The target is a heme-binding protein from Actinomycetota.

Target sequence: MEIDLALALDMVEAAKRKAVEIGVPMSIAVLDAGANLLAFNRMDGAELAGPNLAVDKAYTSVTNRIATGELRERIAPDGDLPGMNANGSGRYIAFAGGIPCWDGDSVVGAIGVSGGSWDDDQVCALAAIDVFSKACN

Starting nanobody sequence: EVQLVESGGGLVQAGGSLRLFCAASGFTVSNSFMAWLRQAPGKRREWVALILPKGNTLYAKSVKDRFTISRDNAKNTVSLQMNSLKPEDTAIYFCAKLGYGAYSRPSSWGQGTQVTVSS

Predicted structure:
């Protein structure tokens, strides 16, 4: 399947609702399979670094087919991709909050969330992934 | 070796409560994304509740405000308190260890425990 604007907006809304629930203002981005920005929201009071990080977390996830939290282990000295995070003109993010959208074995887009702790960002991203998963079924 | 053992299932009348338990070994639950999934007869397995290492939780819409996931780090266990049970909650419940992409590929899960809710 492809992620259209309507689905991307629903995914952003789910992440925002979770962010409100946990009390942490977030920046939230959804990218398509070509890494094009489909939807973005910055919640009032979200950290200034958040917009770039949210987009780059989604970018990292769709282009590398990996959750950004998982990438941390892969770039470690004993991992299989040491130094990879220096590539991509510095856009690759190696901490949680980015999750690829899988349709079977295909990555059809990604969610990126930034504004709190890694756990805060991840749980908001998972709320968006739940919306995607239900639409994909 | 990662192992997860569920318990606490049973038969309960609609409106009742049950508490499920998951004993984990081979890893530390407090450092992992932990989840409860369920599978009703003839249906696909669905996630129910998640808990992240710092304690953030996420619930499926169908169980939100009725179910509570928690963990006991000293016992290395995860539990699911299920209140206001409905017949549609009837399923085998599985405890799972998830990766950062959670819903698509659980890394490990247990044998399951049956929950049956009679009307």
């Amino acid at each position: 399947m492809e992620i259209d604007l309507a689905l991307a907006l629903d995914m952003v809304e789910a992440a925002k609702r979770k962010a409100v629930e946990i009390g942490v203002p977030m920046s939230i981005a959804v990218l398509d399979a070509g890494a094009n920005l489909l939807a973005f929201n910055r919640m009032d009071g979200a950290e200034l670094a958040g917009p770039n990080l949210a987009v780059d977390k989604a970018y990292t996830s769709v282009t590398n087919r990996i959750a950004t939290g998982e990438l941390r282990e892969r770039i470690a000295p004993d991992g299989d991709l040491p130094g990879m995070n220096a590539n991509g003109s510095g856009r690759y993010i190696a901490f949680a909050g980015g999750i690829p959208c899988w349709d079977g074995d295909s990555v059809v887009g990604a969610i990126g969330v930034s504004g709190g702790s890694w756990d805060d960002d991840q749980v908001c991203a998972l709320a968006a992934i739940d919306v995607f998963s239900k639409a994909c079924n | 070796e990662v192992q997860l053992v569920e318990s606490g299932g049973g038969l309960v009348q609609a409106g009742g409560s049950l508490r499920l338990f998951c004993a984990a070994s081979g890893f530390t639950v407090s450092n992992s994304f932990m989840a409860w999934l369920r599978q009703a007869p003839g249906k696909r397995r669905e996630w129910v509740a998640l808990i992240l290492p710092k304690g953030n939780t996420l619930y499926a819409k169908s169980v939100k405000d009725r179910f509570t996931i928690s963990r006991d780090n000293a016992k290395n266990t995860v539990s699911l308190q299920m209140n206001s049970l409905k017949p549609e909650d009837t399923a085998i419940y599985f405890c799972a260890k998830l990766g950062y992409g959670a819903y698509s590929r659980p890394s490990s899960w247990g044998q399951g425990t049956q929950v049956t809710v009679s009307s």

All structures and binding outcomes described here are computed predictions, and none has been measured.

What happens when the binder's asparagine 56 is changed to aspartate? This CDR2 residue hydrogen-bonds to the target's Asp119 and Asp120 and rests against Asp119 and Val123.

Prediction: Computed binding goes down sharply, and the starting design remains the running best. The variant cannot be placed reliably on the target. A likely cause is that aspartate replaces a hydrogen-bond donor with a negative charge beside two acidic residues.

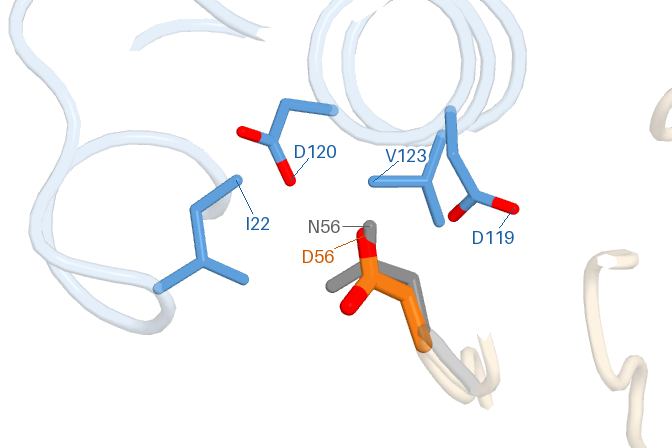
Asparagine 56 to aspartate, overlaid on the earlier pose, with the old side chain gray, the new one orange and target Ile22, Asp119, Asp120 and Val123 blue. Throughout, dashed lines are the polar contacts of just the one model drawn; the description keeps to bonds found in a majority of the models.

How does the binder respond to changing alanine 102 to glycine? The alanine, in CDR3, only grazes target Leu126.

Prediction: The variant outperforms the start in silico and becomes the running best. Glycine also grazes Leu126, while binder Lys54 gains contact with target Trp118. Extra backbone freedom may help the loop settle.

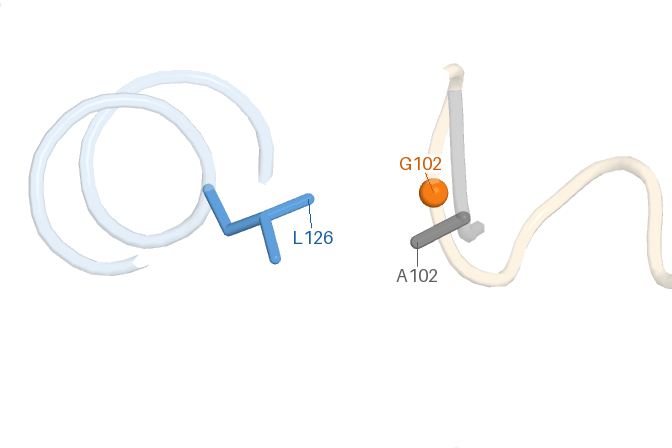
Alanine 102 to glycine, beside target Leu126.

What if the neighboring tyrosine 103 is changed to leucine? The tyrosine lies against target Asp130 and hydrogen-bonds to both its side chain and its backbone.

Prediction: The calculation strongly disfavors this mutation, and it is dropped. No dependable pose emerges, perhaps because leucine cannot replace the hydrogen bonds that hold this version of CDR3 in place.

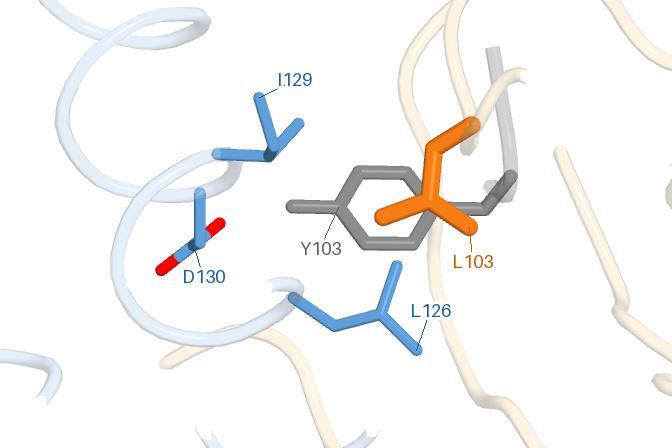
Tyrosine 103 to leucine, with target Leu126, Ile129 and Asp130.

In CDR1, what comes of changing phenylalanine 33 to isoleucine? The ring sits against the target's Trp118 and Gln122.

Prediction: Predicted affinity increases, and Ile33 joins Gly102 in the running best. Isoleucine only brushes Gln122, so added contact does not explain the gain. A smaller side chain may let the surrounding loops fit more comfortably.

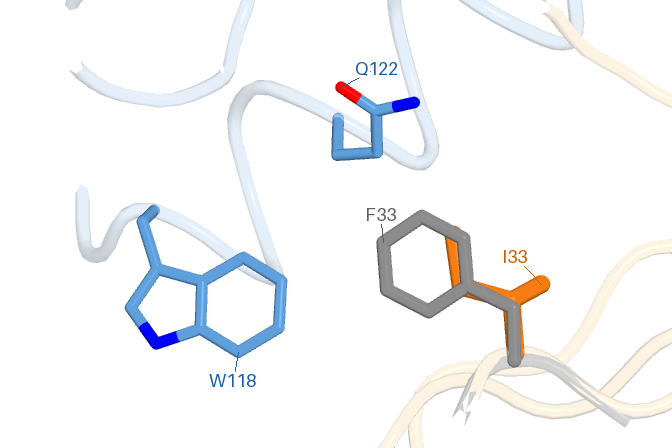
Phenylalanine 33 to isoleucine, with target Trp118 and Gln122.

What does a charge reversal in CDR2, lysine 54 to glutamate, do? The lysine touches target Asp119 and shares a backbone hydrogen bond with it.

Prediction: The variant is predicted to bind worse, so lysine stays. Glutamate keeps those contacts and adds a hydrogen bond to target Ser117, but brings its negative charge close to Asp119. Repulsion may explain why binder Asn56 loses its bond to Asp119, and why binder Pro53 and Tyr100 part from target Trp118.

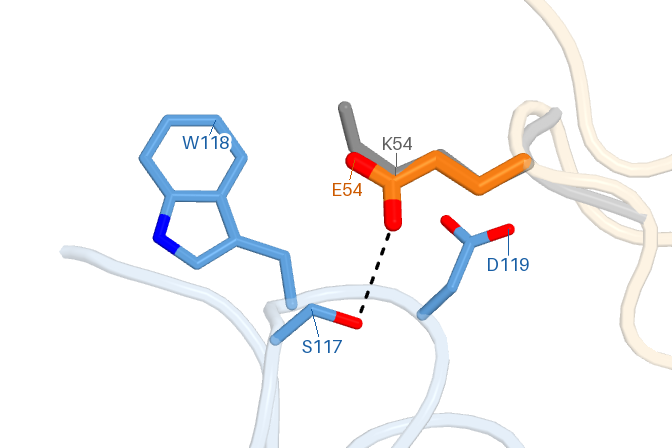
Lysine 54 to glutamate, with target Ser117, Trp118 and Asp119.

How do two CDR3 mutations fare together, tyrosine 103 to leucine and serine 104 to leucine? The tyrosine now hydrogen-bonds to target Asp130 and Ser133 and leans on Asp130, while the serine has no lasting target contact.

Prediction: Computed binding goes up, and both leucines enter the running best. Leu103 lies against target Leu126, Ile129 and Asp130, a partly hydrophobic helix surface that plausibly suits it. Leu104 finds no steady partner, and binder Arg105 loses a hydrogen bond to the backbone of target Gly104. The contrast with the earlier Leu103 trial could reflect Leu104, the newly present Ile33, or both.

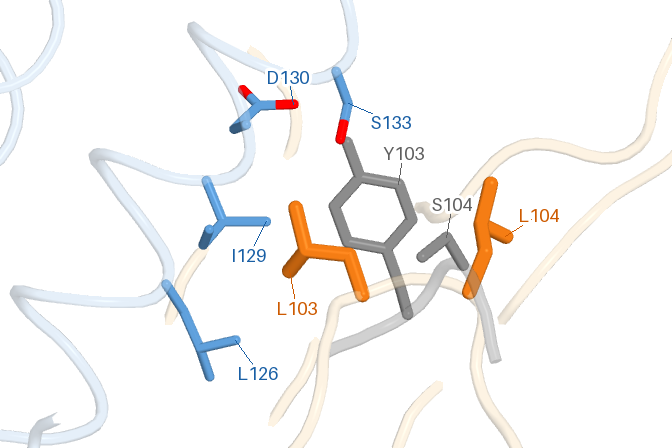
Tyrosine 103 to leucine and serine 104 to leucine, with target Leu126, Ile129, Asp130 and Ser133.

On this updated binder, what is the effect of asparagine 56 to aspartate? The asparagine still bonds to target Asp119 and Asp120 and touches Val123.

Prediction: The variant underperforms in silico by a wide margin and is set aside. Aspartate keeps the Val123 contact but loses both hydrogen bonds and sits near Asp120, which probably repels it. Binder Pro53 gains contact with target Asp119, apparently too little to compensate.

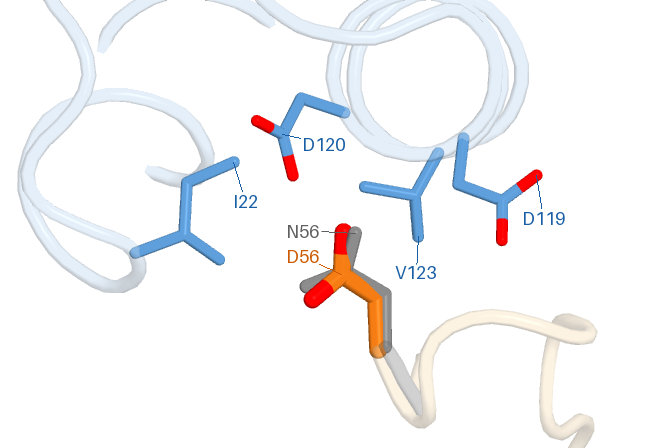
Asparagine 56 to aspartate, with target Ile22, Asp119, Asp120 and Val123.

What follows from changing leucine 52 to histidine? This CDR2 leucine nestles against Asp119, Gln122 and Val123 on the target helix.

Prediction: Predicted affinity decreases steeply, and leucine is retained. With no trustworthy pose, the new contacts are unknown. A rigid, polar ring may fit poorly where an aliphatic side chain meets the helix.

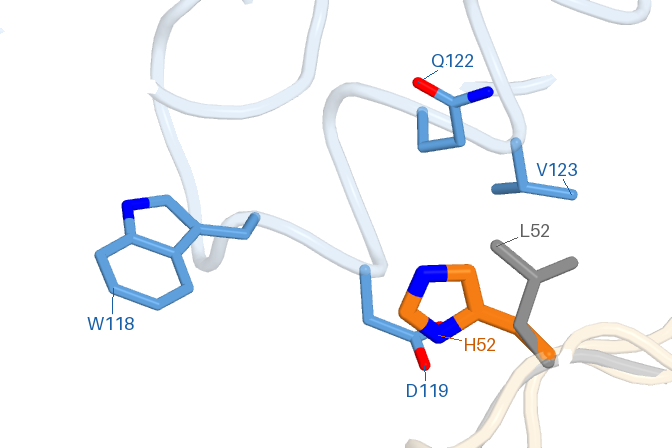
Leucine 52 to histidine, overlaid on the earlier pose, with target Trp118, Asp119, Gln122 and Val123.

Back in CDR1, how does isoleucine 33 to tyrosine compare? The isoleucine makes only light contact with target Gln122.

Prediction: This variant is predicted to bind far worse, so Ile33 stays. Tyrosine presses against Gln122. Binder Tyr100 trades target Ala96 for contact with Glu70 and a hydrogen bond to Glu73, and binder Leu103 loses target Ile129. A bulky ring here may displace CDR3, consistent with isoleucine also ranking above phenylalanine.

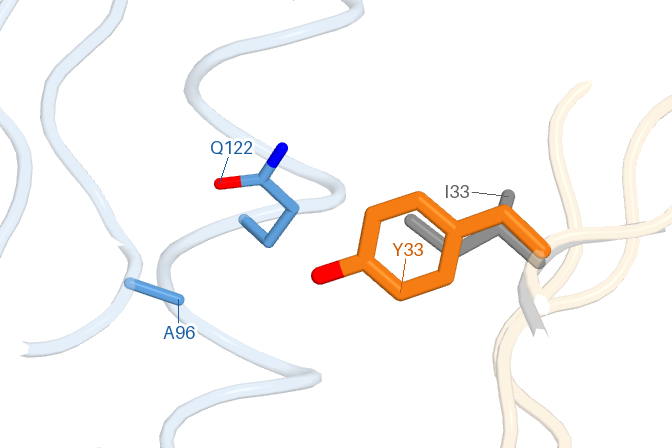
Isoleucine 33 to tyrosine, with target Ala96 and Gln122.

What happens on shortening leucine 103 to valine? From CDR3, the leucine reaches target Leu126, Ile129 and Asp130.

Prediction: Valine is disfavored by the calculation and is not kept. It merely skims Leu126, and seems too short to cover this stretch of helix.

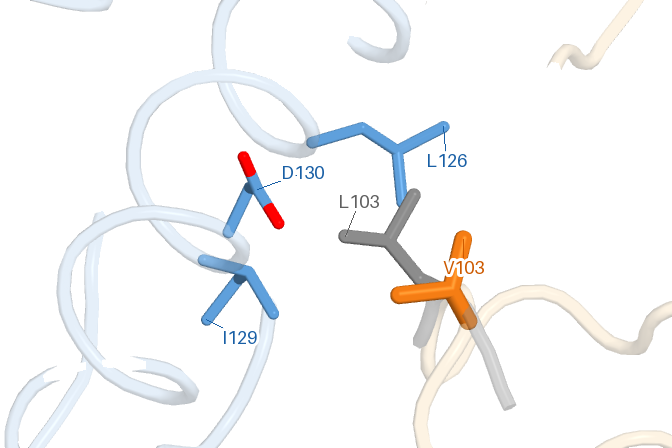
Leucine 103 to valine, with target Leu126, Ile129 and Asp130.

Further along CDR3, what does arginine 105 to valine do? The arginine rests on Trp102, in a strand of the target.

Prediction: Computed binding is essentially unchanged, and the running best keeps arginine. Valine makes no lasting target contact, which suggests that the Trp102 contact contributes little.

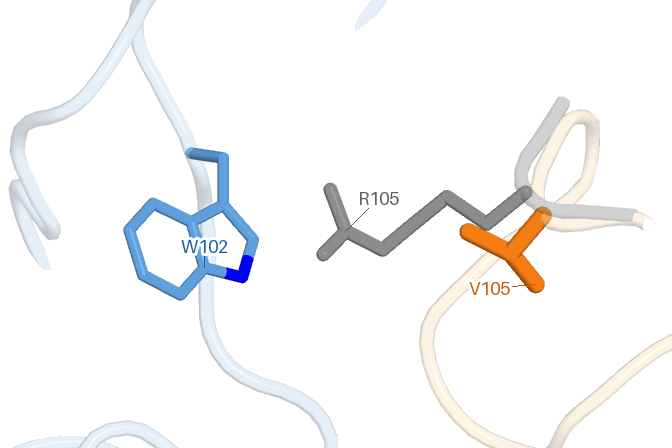
Arginine 105 to valine, beside target Trp102.

What about pairing valine 29 to phenylalanine in CDR1 with glycine 99 to leucine in CDR3? Neither original residue touches the target consistently.

Prediction: The pair performs about the same in silico, and neither mutation is carried forward. Both larger side chains also lack steady target contacts. The salt bridge from binder Lys64 to target Glu21 disappears, with no clear net cost.

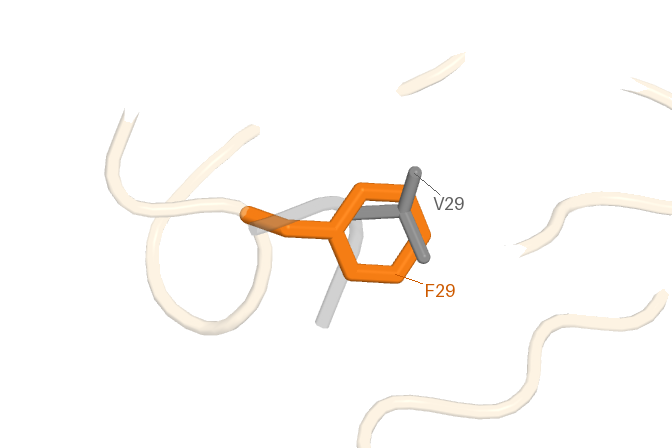
Valine 29 to phenylalanine, with no target residue near enough to draw.

How does the binder fare with asparagine 56 to aspartate plus glycine 102 to alanine? The asparagine bonds to target Asp119 and Asp120, while the glycine lightly touches target Ile99 and Leu126.

Prediction: Computed binding goes down a long way, and both mutations are discarded. No reliable pose is found. Aspartate's charge is the likely main cause, given its effect alone, though alanine's share cannot be separated here.

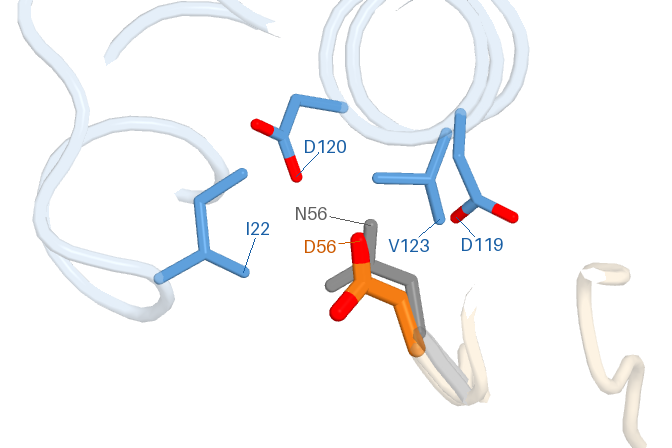
Asparagine 56 to aspartate, overlaid on the earlier pose, with target Ile22, Asp119, Asp120 and Val123.

What results from changing leucine 103 to glycine? This is the CDR3 side chain that spans target Leu126, Ile129 and Asp130.

Prediction: Predicted affinity decreases greatly, so leucine remains. Glycine has only glancing contact with target Ile99 and Leu126, and binder Leu104 now meets Leu126 and Asp130 without making up the loss. Together with valine, this suggests that the cost grows as the side chain shrinks from leucine.

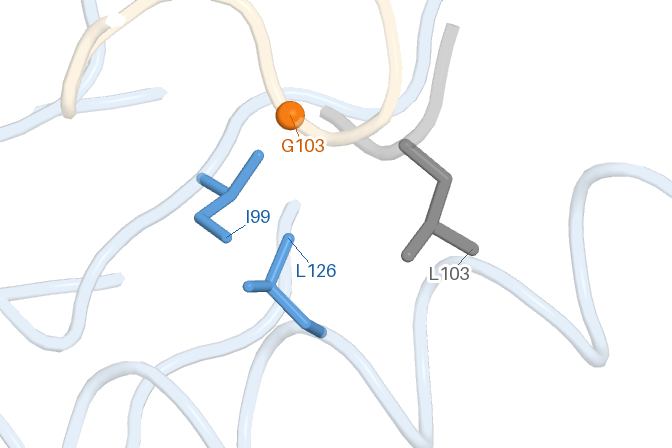
Leucine 103 to glycine, with the old binder overlaid on the new pose beside target Ile99 and Leu126.

In CDR2, what does asparagine 56 to tyrosine bring? The amide bonds to target Asp119 and Asp120 and sits against Val123.

Prediction: The variant underperforms the running best in silico and is not adopted. Tyrosine touches target Ile22, Asp119, Asp120 and Val123, but hydrogen-bonds only to Asp120. Binder Leu58 loses contact with target Lys18, and binder Lys64 loses its salt bridge to Glu21, so the ring may push this edge of the binder outward.

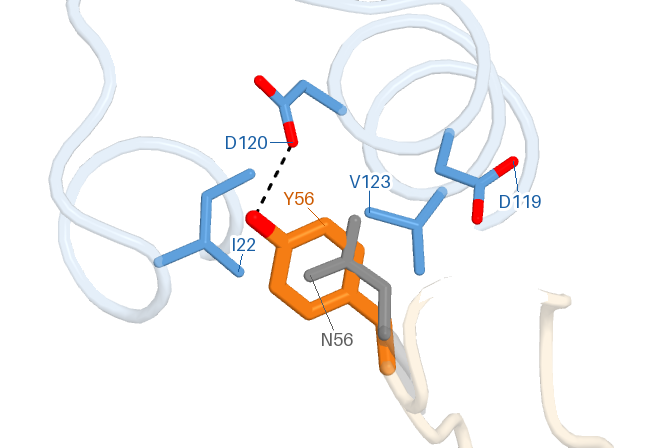
Asparagine 56 to tyrosine, with target Ile22, Asp119, Asp120 and Val123.

Next door in the binder, what is the effect of glycine 55 to leucine? The glycine just brushes target Asp119.

Prediction: Predicted affinity holds about level, and glycine stays. Leucine makes the same faint contact, so its added bulk probably points away from the target.

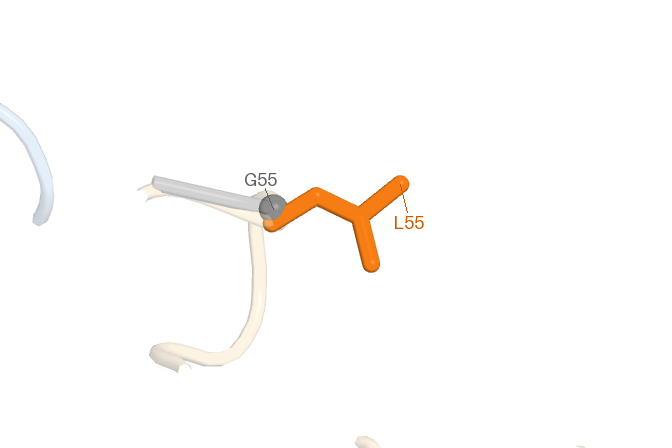
Glycine 55 to leucine, with no target residue close enough to show.

What if the binder's asparagine 56 is changed to threonine? Its target partners remain Asp119 and Asp120 for hydrogen bonds, and Asp119 and Val123 for packing.

Prediction: The calculation heavily disfavors threonine, and asparagine is kept. Only the Val123 contact survives. Threonine is uncharged but probably too short to reach the aspartates, which suggests that the hydrogen bonds matter in their own right.

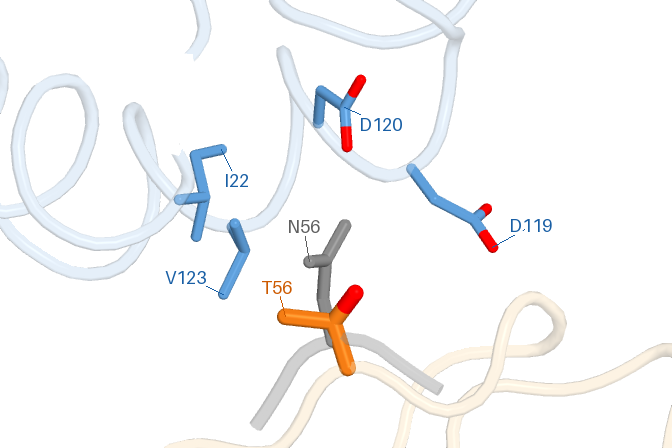
Asparagine 56 to threonine, with target Ile22, Asp119, Asp120 and Val123.

The best design overall carries phenylalanine 33 to isoleucine, alanine 102 to glycine, tyrosine 103 to leucine and serine 104 to leucine. It is predicted to bind far better than the start, and its interface is modelled with confidence.

Final sequence: EVQLVESGGGLVQAGGSLRLFCAASGFTVSNSIMAWLRQAPGKRREWVALILPKGNTLYAKSVKDRFTISRDNAKNTVSLQMNSLKPEDTAIYFCAKLGYGGLLRPSSWGQGTQVTVSS

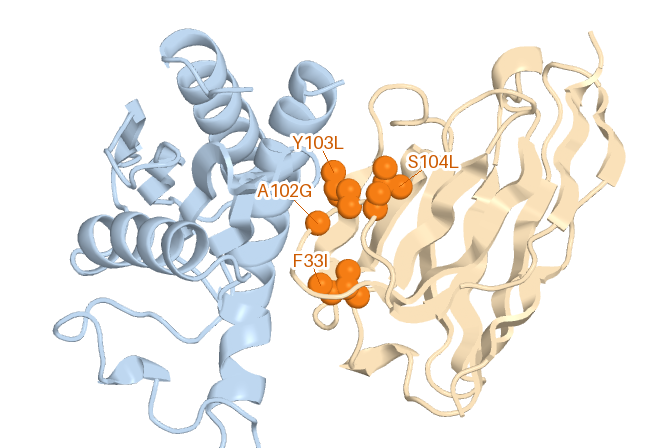
The whole final complex, with the target pale blue, the binder pale orange and side chains that differ from the start as orange spheres.

The predictions favor a binder that follows the target helix from Asp119 to Asp130. At the acidic Asp119 end, they favor binder Asn56, which bonds to both aspartates, and lysine over glutamate at 54. Along the helix, they favor leucine at binder positions 52 and 103, supported by a compact Ile33 and a flexible Gly102. Leu103 is favored only in designs that also carry Ile33 and Leu104.

The modelled interface also uses binder residues that no trial varies: Arg44 and Trp47 bond to target Asn137 and Asp130 respectively, Leu50 and Leu58 cover target Leu126, and Tyr100 meets target Gly69, Ala96 and Gln122. The mutations tried at binder positions 29, 55, 99 and 105 make little computed difference. The predictions argue against negative charge at 54 or 56, threonine or tyrosine at 56, histidine at 52, aromatic rings at 33, and shortening Leu103.